# A minibinder for a bacterial peptidase C39 domain-containing protein

The target was a bacterial peptidase C39 domain-containing protein.

Target sequence: MNVTYIHEPTDLQCGQAVLAMVLGLPVAQVAEDLQNDRETDLKEMKSYLRAHGAWVSDVRVQVTEKSSLPPVCMLSLETPRCWHWSLYCDGTFYDPEHGVLDDFPDSARRYYWEIRL

Starting minibinder: GWTNQGRRFYKRYRRIIDRMSPAQQAELQAFIAQFPDPDAPDGHTIDEDDPDAIEIIAEIRRLAAA

Modelled complex:
């Protein structure tokens, strides 16, 4: 999968940015389709991906090590000040707030859901 | 610091809360800590119809207005 990085348009739209990066869509289109320009919940994230033909795992998996991550997954990260949606793909983190990173953003607890296109 | 519940409100009201003094932020943290703190790491959103959320939002607005 080839990801074009998308920075979150606002502090609240990390979820829309993740969906946009996975599906290759404009972030504004994702927000319009969801009728939501604020924080997204897990149900919205999964339903949107599935409606666009992606397979998304059902049960969250807690992770500590990058080496334990599947090839493509969305992440829910406990950062110092918020819970945050982020994207992992083939060794690289595409974080809507912090950019393109080689390791997890600063976070305590980390959960993922595997994505298959 | 921020609880799981507090993190949701901090994200939503980040611009407002960052303008509060350290003392006000500590007061808000203590206020939020009085409510249940569900461990819902996949729950990034606020239910604005929840009575607890209504009280927390009111406290954020009160502190911001002071």
């Amino acid at each position: 999968m080839n990801v074009t990085y998308i920075h979150e348009p606002t502090d609240l739209q990390c979820g829309q940015a993740v969906l946009a990066m996975v599906l290759g869509l404009p972030v504004a289109q994702v927000a319009e389709d969801l009728q939501n320009d604020r924080e997204t919940d897990l149900k919205e994230m999964k339903s949107y991906l599935r409606a666009h033909g992606a397979w998304v795992s059902d049960v969250r998996v807690q992770v500590t090590e990058k080496s334990s991550l599947p090839p493509v997954c969305m992440l829910s990260l406990e950062t110092p000040r918020c819970w945050h949606w982020s994207l992992y793909c083939d060794g690289t983190f595409y974080d809507p707030e912090h950019g393109v990173l080689d390791d997890f953003p600063d976070s305590a607890r980390r959960y993922y859901w595997e994505i298959r296109l | 610091g921020w609880t799981n519940q507090g993190r949701r409100f901090y994200k939503r009201y980040r611009r407002i809360i960052d303008r509060m003094s350290p003392a006000q932020q500590a007061e808000l943290q203590a206020f939020i800590a009085q409510f249940p703190d569900p461990d819902a790491p996949d729950g990034h959103t606020i239910d604005e119809d929840d009575p607890d959320a209504i009280e927390i939002i009111a406290e954020i607005r009160r502190l911001a207005a002071a």

All structures and changes in binding described here were predicted by computation, not observed in experiments.

## Helix 1 and the binder loop

The first mutant combined Y10H in the binder's helix 1 with H44E in the loop between helices 2 and 3. The starting design could not be placed reliably on the target, so neither original residue had assignable contacts. The result was a worse predicted binder. Its placement was also uncertain, leaving the decline unexplained, and the starting design remained the current lead.

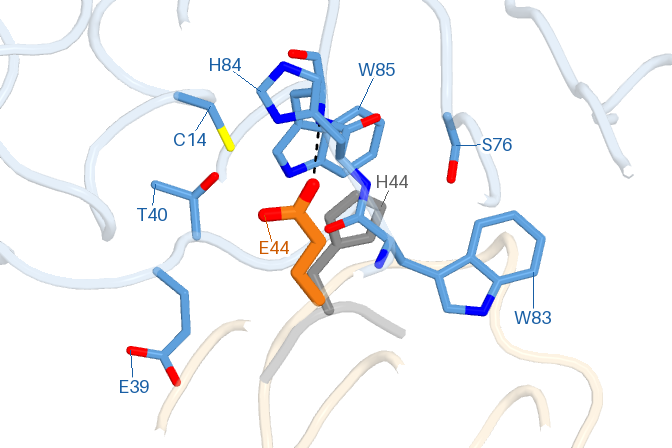
H44E is shown near target S76, W83, H84 and W85, with the old side chain in gray, the new one in orange and target residues in blue. In every panel, a dashed line is a polar contact in that particular model; the description keeps to bonds found in a majority of the models.

A40G and P41A changed adjacent loop residues, again with no known contacts. Binding after these substitutions was predicted to be stronger, and both were carried forward. The binder now had a defined position: G40 grazed target S76 and W83, while A41 lay against target W83 and Y111 and hydrogen-bonded to S76 through its backbone. Replacing proline frees a backbone NH and glycine permits unusual turns, so either or both may have helped the loop fit.

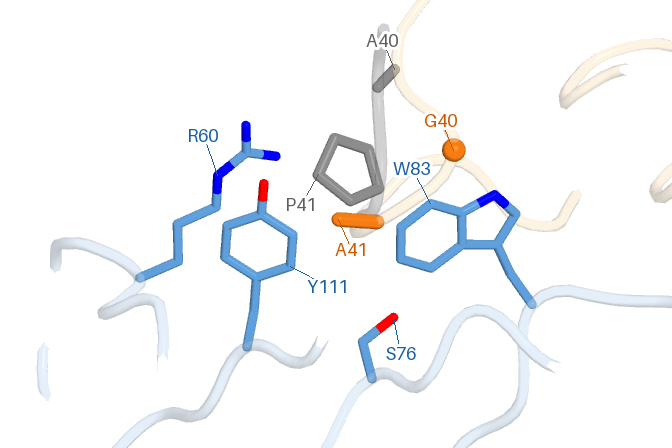
P41A and A40G are shown with target R60, S76, W83 and Y111.

The next mutant paired N4D with G43Q. In helix 1, N4 had hydrogen-bonded to target W83 and R109 and rested against W83; G43 in the loop had no persistent partner. The variant was expected to lose much of its affinity. It had no dependable placement, and this mutant alone could not separate the two substitutions.

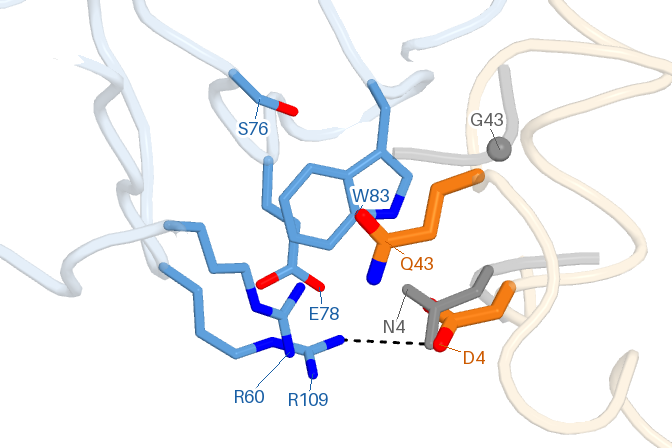
N4D and G43Q are shown with target R60, S76, E78, W83 and R109.

N4D was then made alone, altering the same partner of target W83 and R109. It gave a far worse predicted binder, again without a settled position. Exchanging the amide for a similarly sized carboxylate was thus sufficient for a large loss, which suggested that charge or hydrogen-bond donation mattered here.

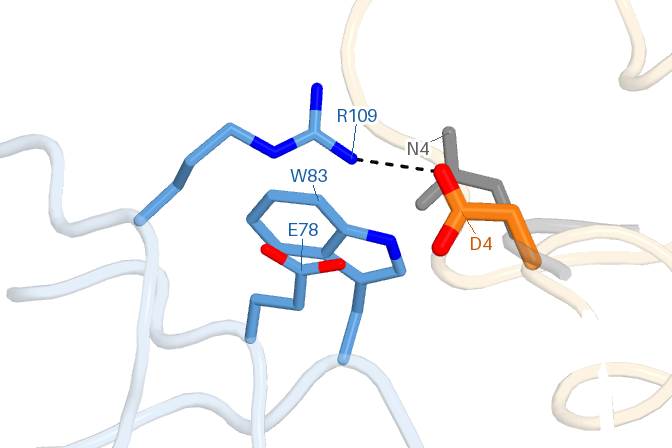
N4D is shown with target E78, W83 and R109.

G43Q was next combined with I57R in helix 3. Neither original residue had consistently touched the target. Modelled binding was stronger, and this mutant became the current lead. Q43 lay against target D41, the backbones of binder H44 and T45 gained hydrogen bonds to that aspartate, and H44 bonded to the backbone of target W83. A salt bridge from binder E48 to target R38 disappeared. Since R57 made no lasting contact, a better-seated loop was a plausible cause, although neither substitution was isolated.

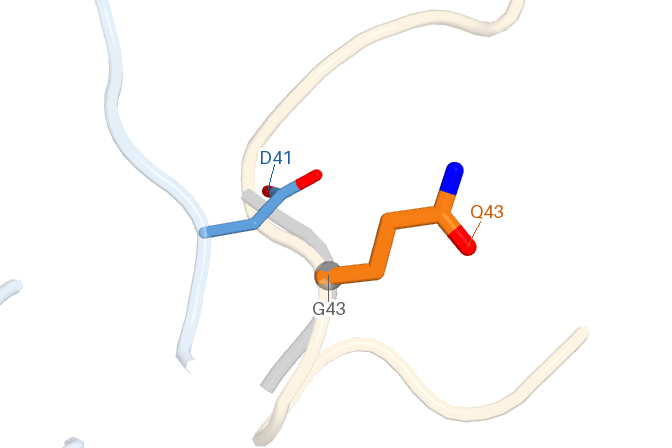
G43Q is shown beside target D41.

N4D was repeated on this new lead, where N4 still bonded to target W83 and R109. The variant was predicted to lose a great deal of affinity. D4 kept a hydrogen bond to W83 and formed a salt bridge with R109, but sat near the negative charge of target E78, while binder R7 came close to the positive R109. Although binder Q43 gained contacts with W83, the loop lost others with target L42, R60 and W83. Repulsion and a disturbed loop probably outweighed the new salt bridge.

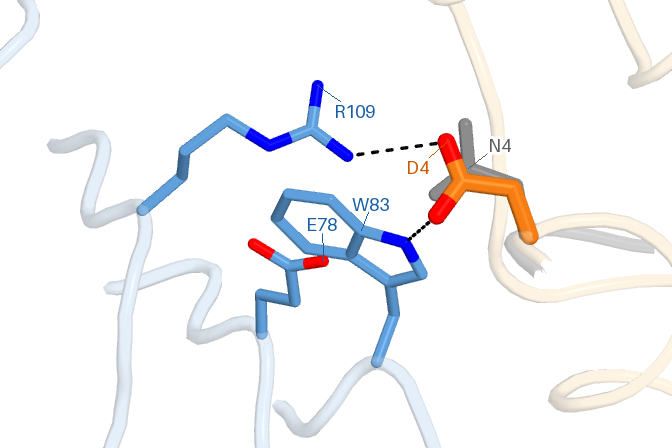
N4D is shown among target E78, W83 and R109.

## The surface around target W83

R12M and H44L were introduced together. Binder R12 had formed a salt bridge with target E39, close to the like charge of R38. Binder H44 had nestled against target W83, H84 and W85, hydrogen-bonding to S76, W85 and the W83 backbone. The pair made a far worse binder in the prediction, with no reliable bound arrangement. Neither hydrophobic replacement could supply those polar side-chain interactions, a likely cause, though their separate costs were unknown.

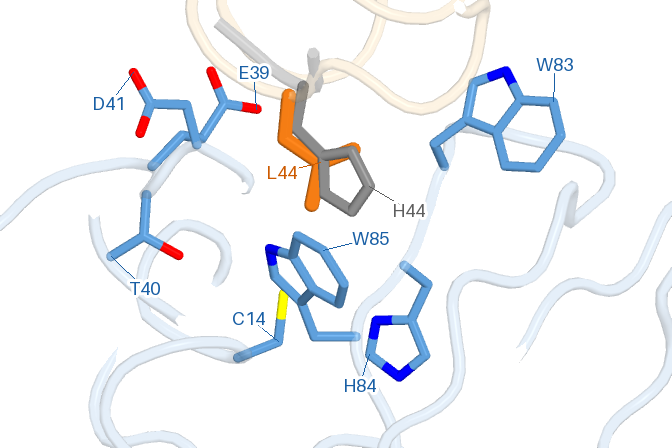
H44L is shown with target residues including D41, W83, H84 and W85.

G40W replaced the loop glycine that had only brushed target W83. Computed binding after the substitution was weaker. The tryptophan reached target L42 and R60, and binder Q43 met W83. However, binder D39 lost its salt bridge to target R60, and binder A41 lost its bond to S76 and its contact with W83. The large ring apparently gained its contacts at its neighbours' expense.

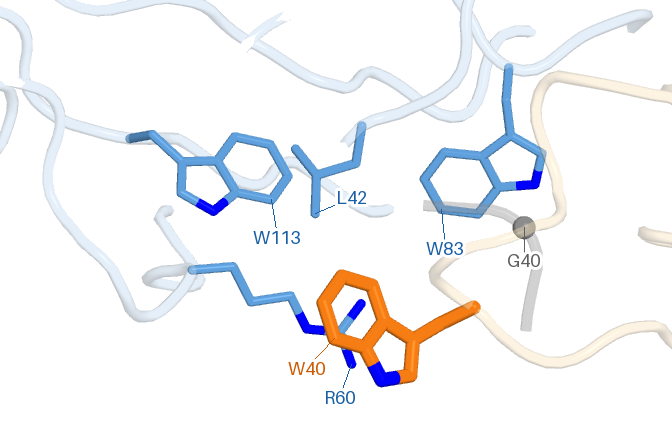
G40W is shown with target L42, R60, W83 and W113.

R7L and R15A changed two arginines of helix 1. R7 had lain along target E78, R81, C82 and W83, forming a salt bridge with E78 and a hydrogen bond to the T79 backbone; R15 had scarcely reached target D11. The variant was expected to lose affinity sharply. L7 touched the same surface without the polar bonds, and A15 had no regular partner. Binder R14 gained contacts with target R81, but binder D42 approached the like charge of target D41, and loop contacts with R60, S76 and W83 were lost. R7 seemed the more important loss, though it was not tested alone.

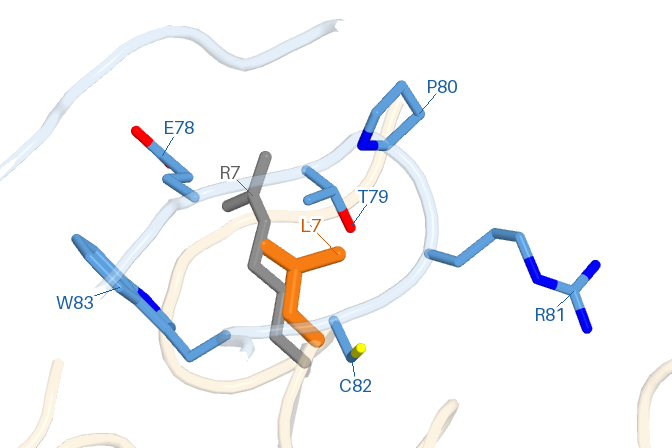
R7L is shown with target E78, T79, P80, R81, C82 and W83.

N4R was paired with A41P, a return to the starting proline. Binder N4 had bonded to target W83 and R109, while A41 had bonded to target S76 and touched W83 and Y111. The outcome was a much poorer predicted binder that could not be positioned with confidence. Arginine may have been too long, or repelled by R109, and proline may have prevented the backbone bond to S76.

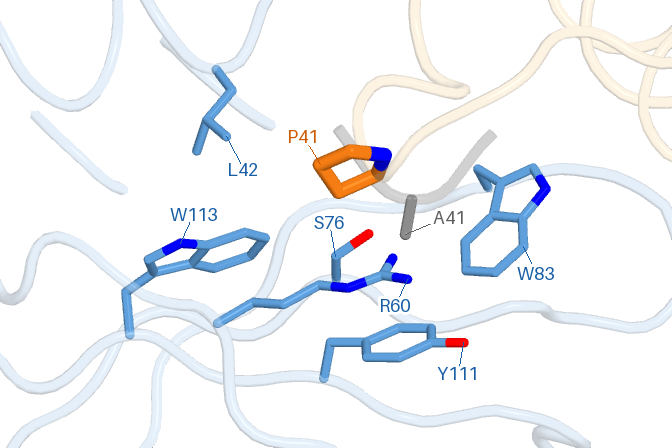
A41P is shown with target residues including S76, W83 and Y111.

## The polar contacts of helix 1

Y10F and R14A came next. Binder Y10 had leaned on target R81 and hydrogen-bonded to it, while binder R14 had formed salt bridges with target D11 and E97. Binding was predicted to be far weaker. F10 still touched R81 but lacked the hydroxyl for the bond, and A14 made no sustained contact. The missing polar interactions probably accounted for the loss, in unknown proportions.

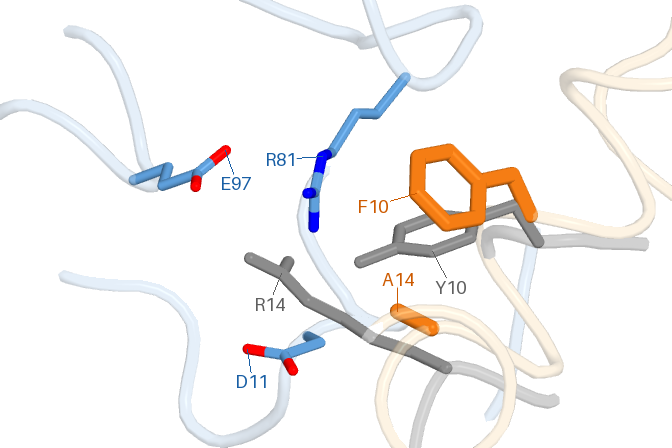
R14A and Y10F are shown with target D11, R81 and E97.

Y10E and R12T altered the binder's partners for target R81 and E39, respectively. This variant was computed to lose much of its affinity, and its position became uncertain. Glutamate might in principle have paired with R81, but any such benefit apparently failed to offset removing both the aromatic ring and the salt bridge to E39.

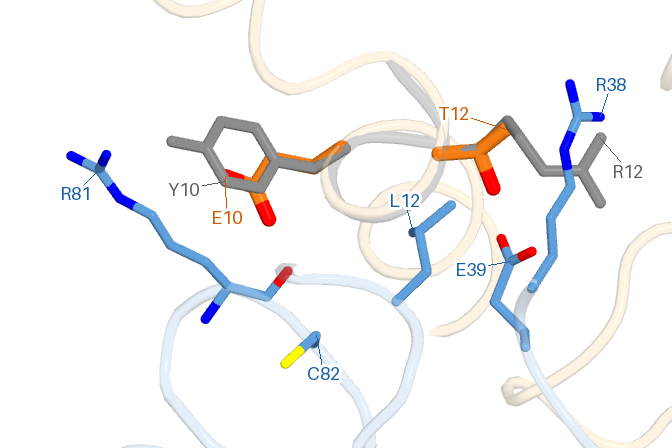
R12T and Y10E, laid onto the earlier design's pose, are shown with target L12, R38, E39, R81 and C82.

N4I, made alone, replaced the amide that had bonded to target W83 and R109. It produced a far worse predicted binder with no trustworthy placement. The branched hydrocarbon side chain could form neither hydrogen bond. Together with the aspartate and arginine mutants, this suggested a site suited to a compact, neutral, polar residue.

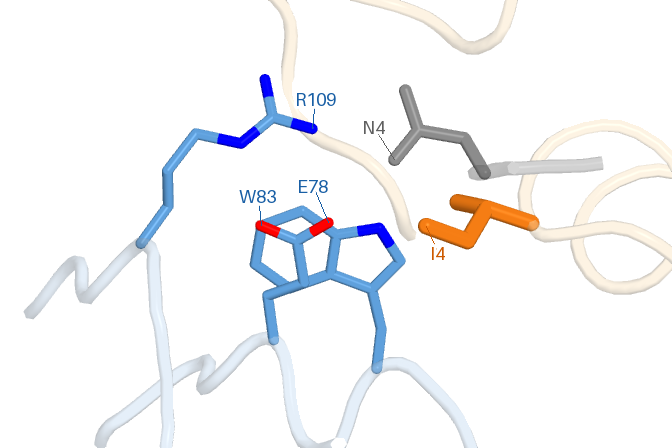
N4I is shown with target E78, W83 and R109.

## Helix 2 and the binder's amino terminus

A33R changed a helix 2 residue that had no persistent contact with the target. Predicted binding after A33R was stronger, and the substitution joined the current lead. The arginine had no regular target partner either, so the contacts did not explain the gain. An effect on the binder's fold or overall charge was possible.

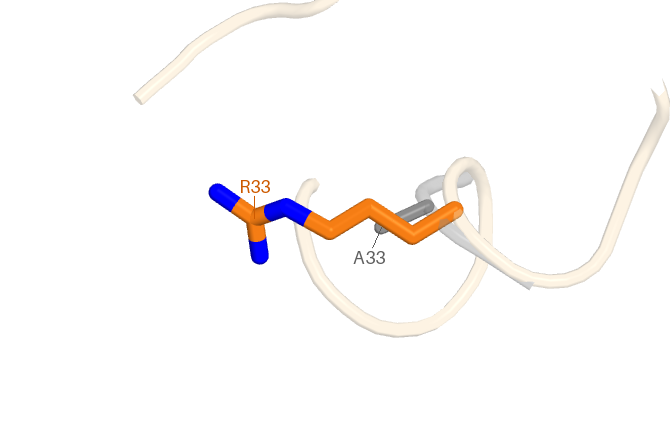
A33R is shown with no target residue near enough to be drawn.

W2Q was combined with D18L. Binder W2 had lightly touched target P80 and R81, and D18 in helix 1 had no stable contact. The variant was expected to suffer a large loss of affinity, and no bound position could be assigned with confidence. Such sparse original contacts offered little explanation; either residue might have supported the binder's own structure.

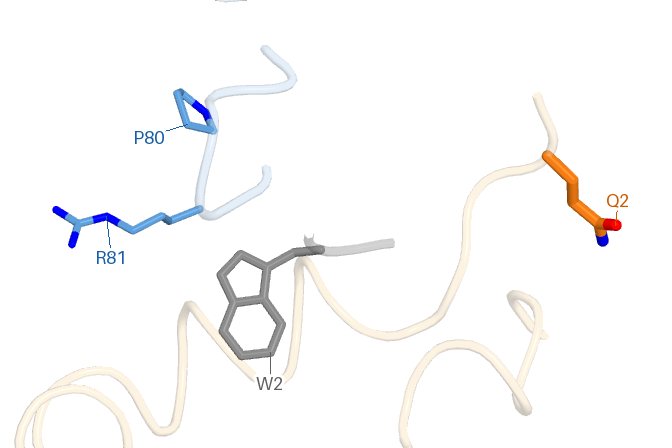
W2Q, laid onto the earlier design's pose, is shown with target P80 and R81.

N4D was then made in the lead carrying R33, with N4 still bonded to target W83 and R109. Once more, the prediction was a far worse binder. D4 bonded to W83 and paired with R109 but lay near target E78, and binder R7 again approached R109. Loop contacts with target R60, S76 and W83 were lost. The recurrence supported the inference that a negative charge here unsettled the wider interface.

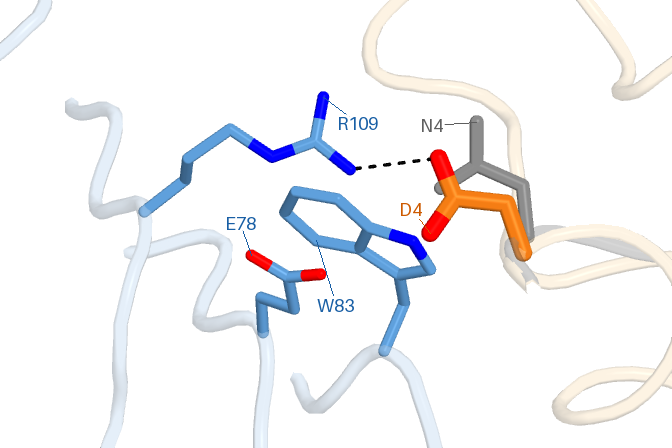
N4D is shown beside target E78, W83 and R109.

## The loop beside target L42 and R60

D42M and Q43R changed neighbouring loop residues. Binder D42 had formed a salt bridge with target R60 and lain against target L42, the two backbones sharing a hydrogen bond; binder Q43 had touched target D41. Modelled binding was much weaker. The binder sat differently, with M42 disengaged and R43 taking over the backbone bond to L42 while touching target E39 and D41. The loop seemed to have slipped, perhaps for want of its link to R60.

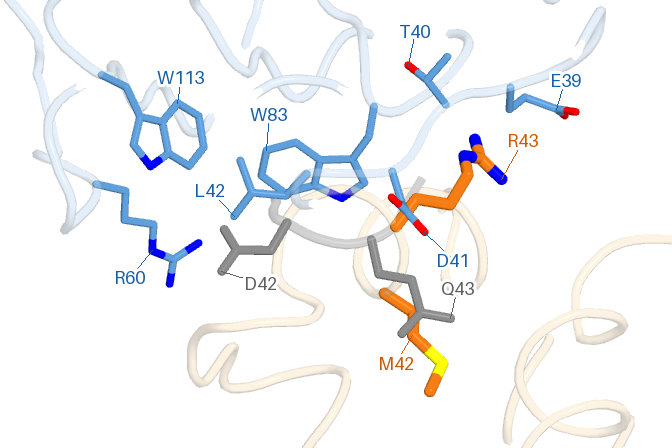
Q43R and D42M are shown with target residues including E39, D41, L42 and R60.

K11R was paired with G40D. Binder K11 had rested against target L12 and C82 and bonded to the W83 backbone, while G40 had skimmed W83. The variant was predicted to lose affinity heavily. R11 kept the lysine's contacts and added a bond to the backbone of target D11, and D40 grazed target R60 and W83. Binder D39 gained a salt bridge with target R109, but binder R7 lost its bond to T79 and its contact with W83. Displacement of R7 may have outweighed the additions, and either substitution could have caused it.

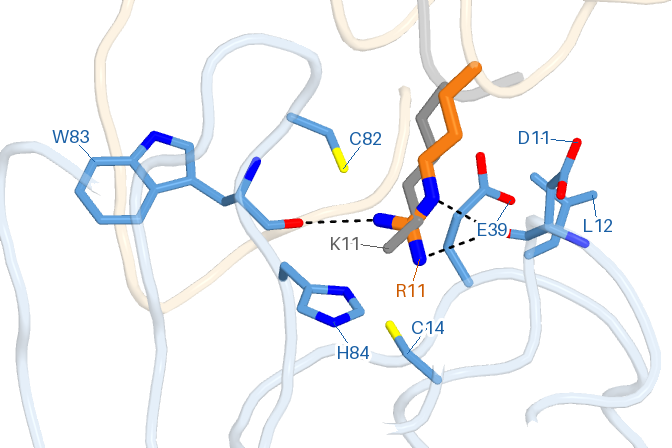
K11R is shown with target residues including D11, L12, C82 and W83.

R14K and D42W altered residues that, in the current lead, formed salt bridges with target E97 and R60, respectively; D42 also held target L42. The pair yielded a far worse predicted binder. K14 only brushed target D11, W42 kept the L42 contacts without the salt bridge, and binder Q43 parted from target D41. Lysine may have been too short to reach E97, and tryptophan offered R60 no opposite charge.

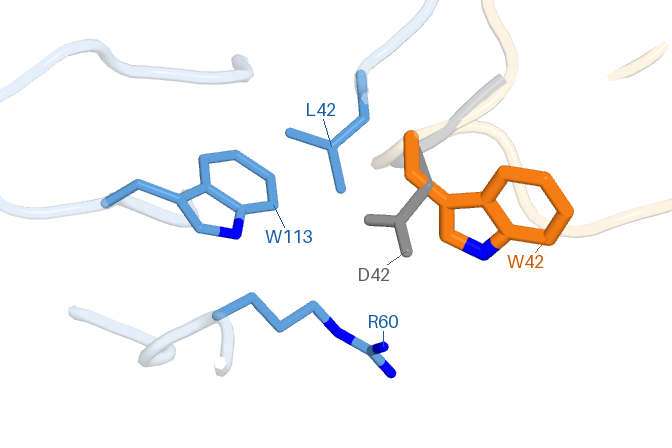
D42W is shown with target L42, R60 and W113.

## The interface as a whole

The best design was the lead established by A33R, which also carried A40G, P41A, G43Q and I57R. It was predicted to bind far better than the starting design, through a confidently modelled interface.

Final sequence: GWTNQGRRFYKRYRRIIDRMSPAQQAELQAFIRQFPDPDGADQHTIDEDDPDAIEIRAEIRRLAAA

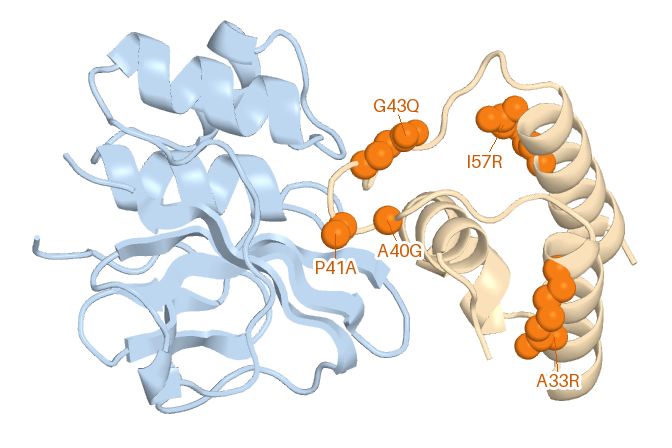
The final complex is shown with the target in pale blue, the binder in pale orange and the side chains that differ from the start as orange spheres.

The predictions favored a binder that met the region around target W83 with both helix 1 and the loop. On the helix, the clearest preference was for a small neutral amide at position 4, bonding to target W83 and R109 without placing a negative charge beside E78. Paired substitutions pointed less directly to long basic side chains: R7 for target E78, K11 for the W83 backbone, R12 for target E39 and R14 for target E97. They also supported tyrosine at position 10, against target R81.

In the loop, the favored arrangement had glycine at 40, a small residue with a free backbone NH at 41, and glutamine at 43. Acidic D39 and D42 paired with target R60, the polar ring of H44 fitted against target W83, H84 and W85, and T45 hydrogen-bonded to target D41. Away from the interface, arginine was favored at 33 for reasons the contacts did not reveal.

The predictions disfavored charged or hydrophobic replacements at binder position 4, bulk at 40, and combinations that restored proline at 41 or traded salt bridges and hydrogen bonds for hydrophobic side chains. Above all, they favored preserving the polar network of helix and loop over adding contacts that disturbed it.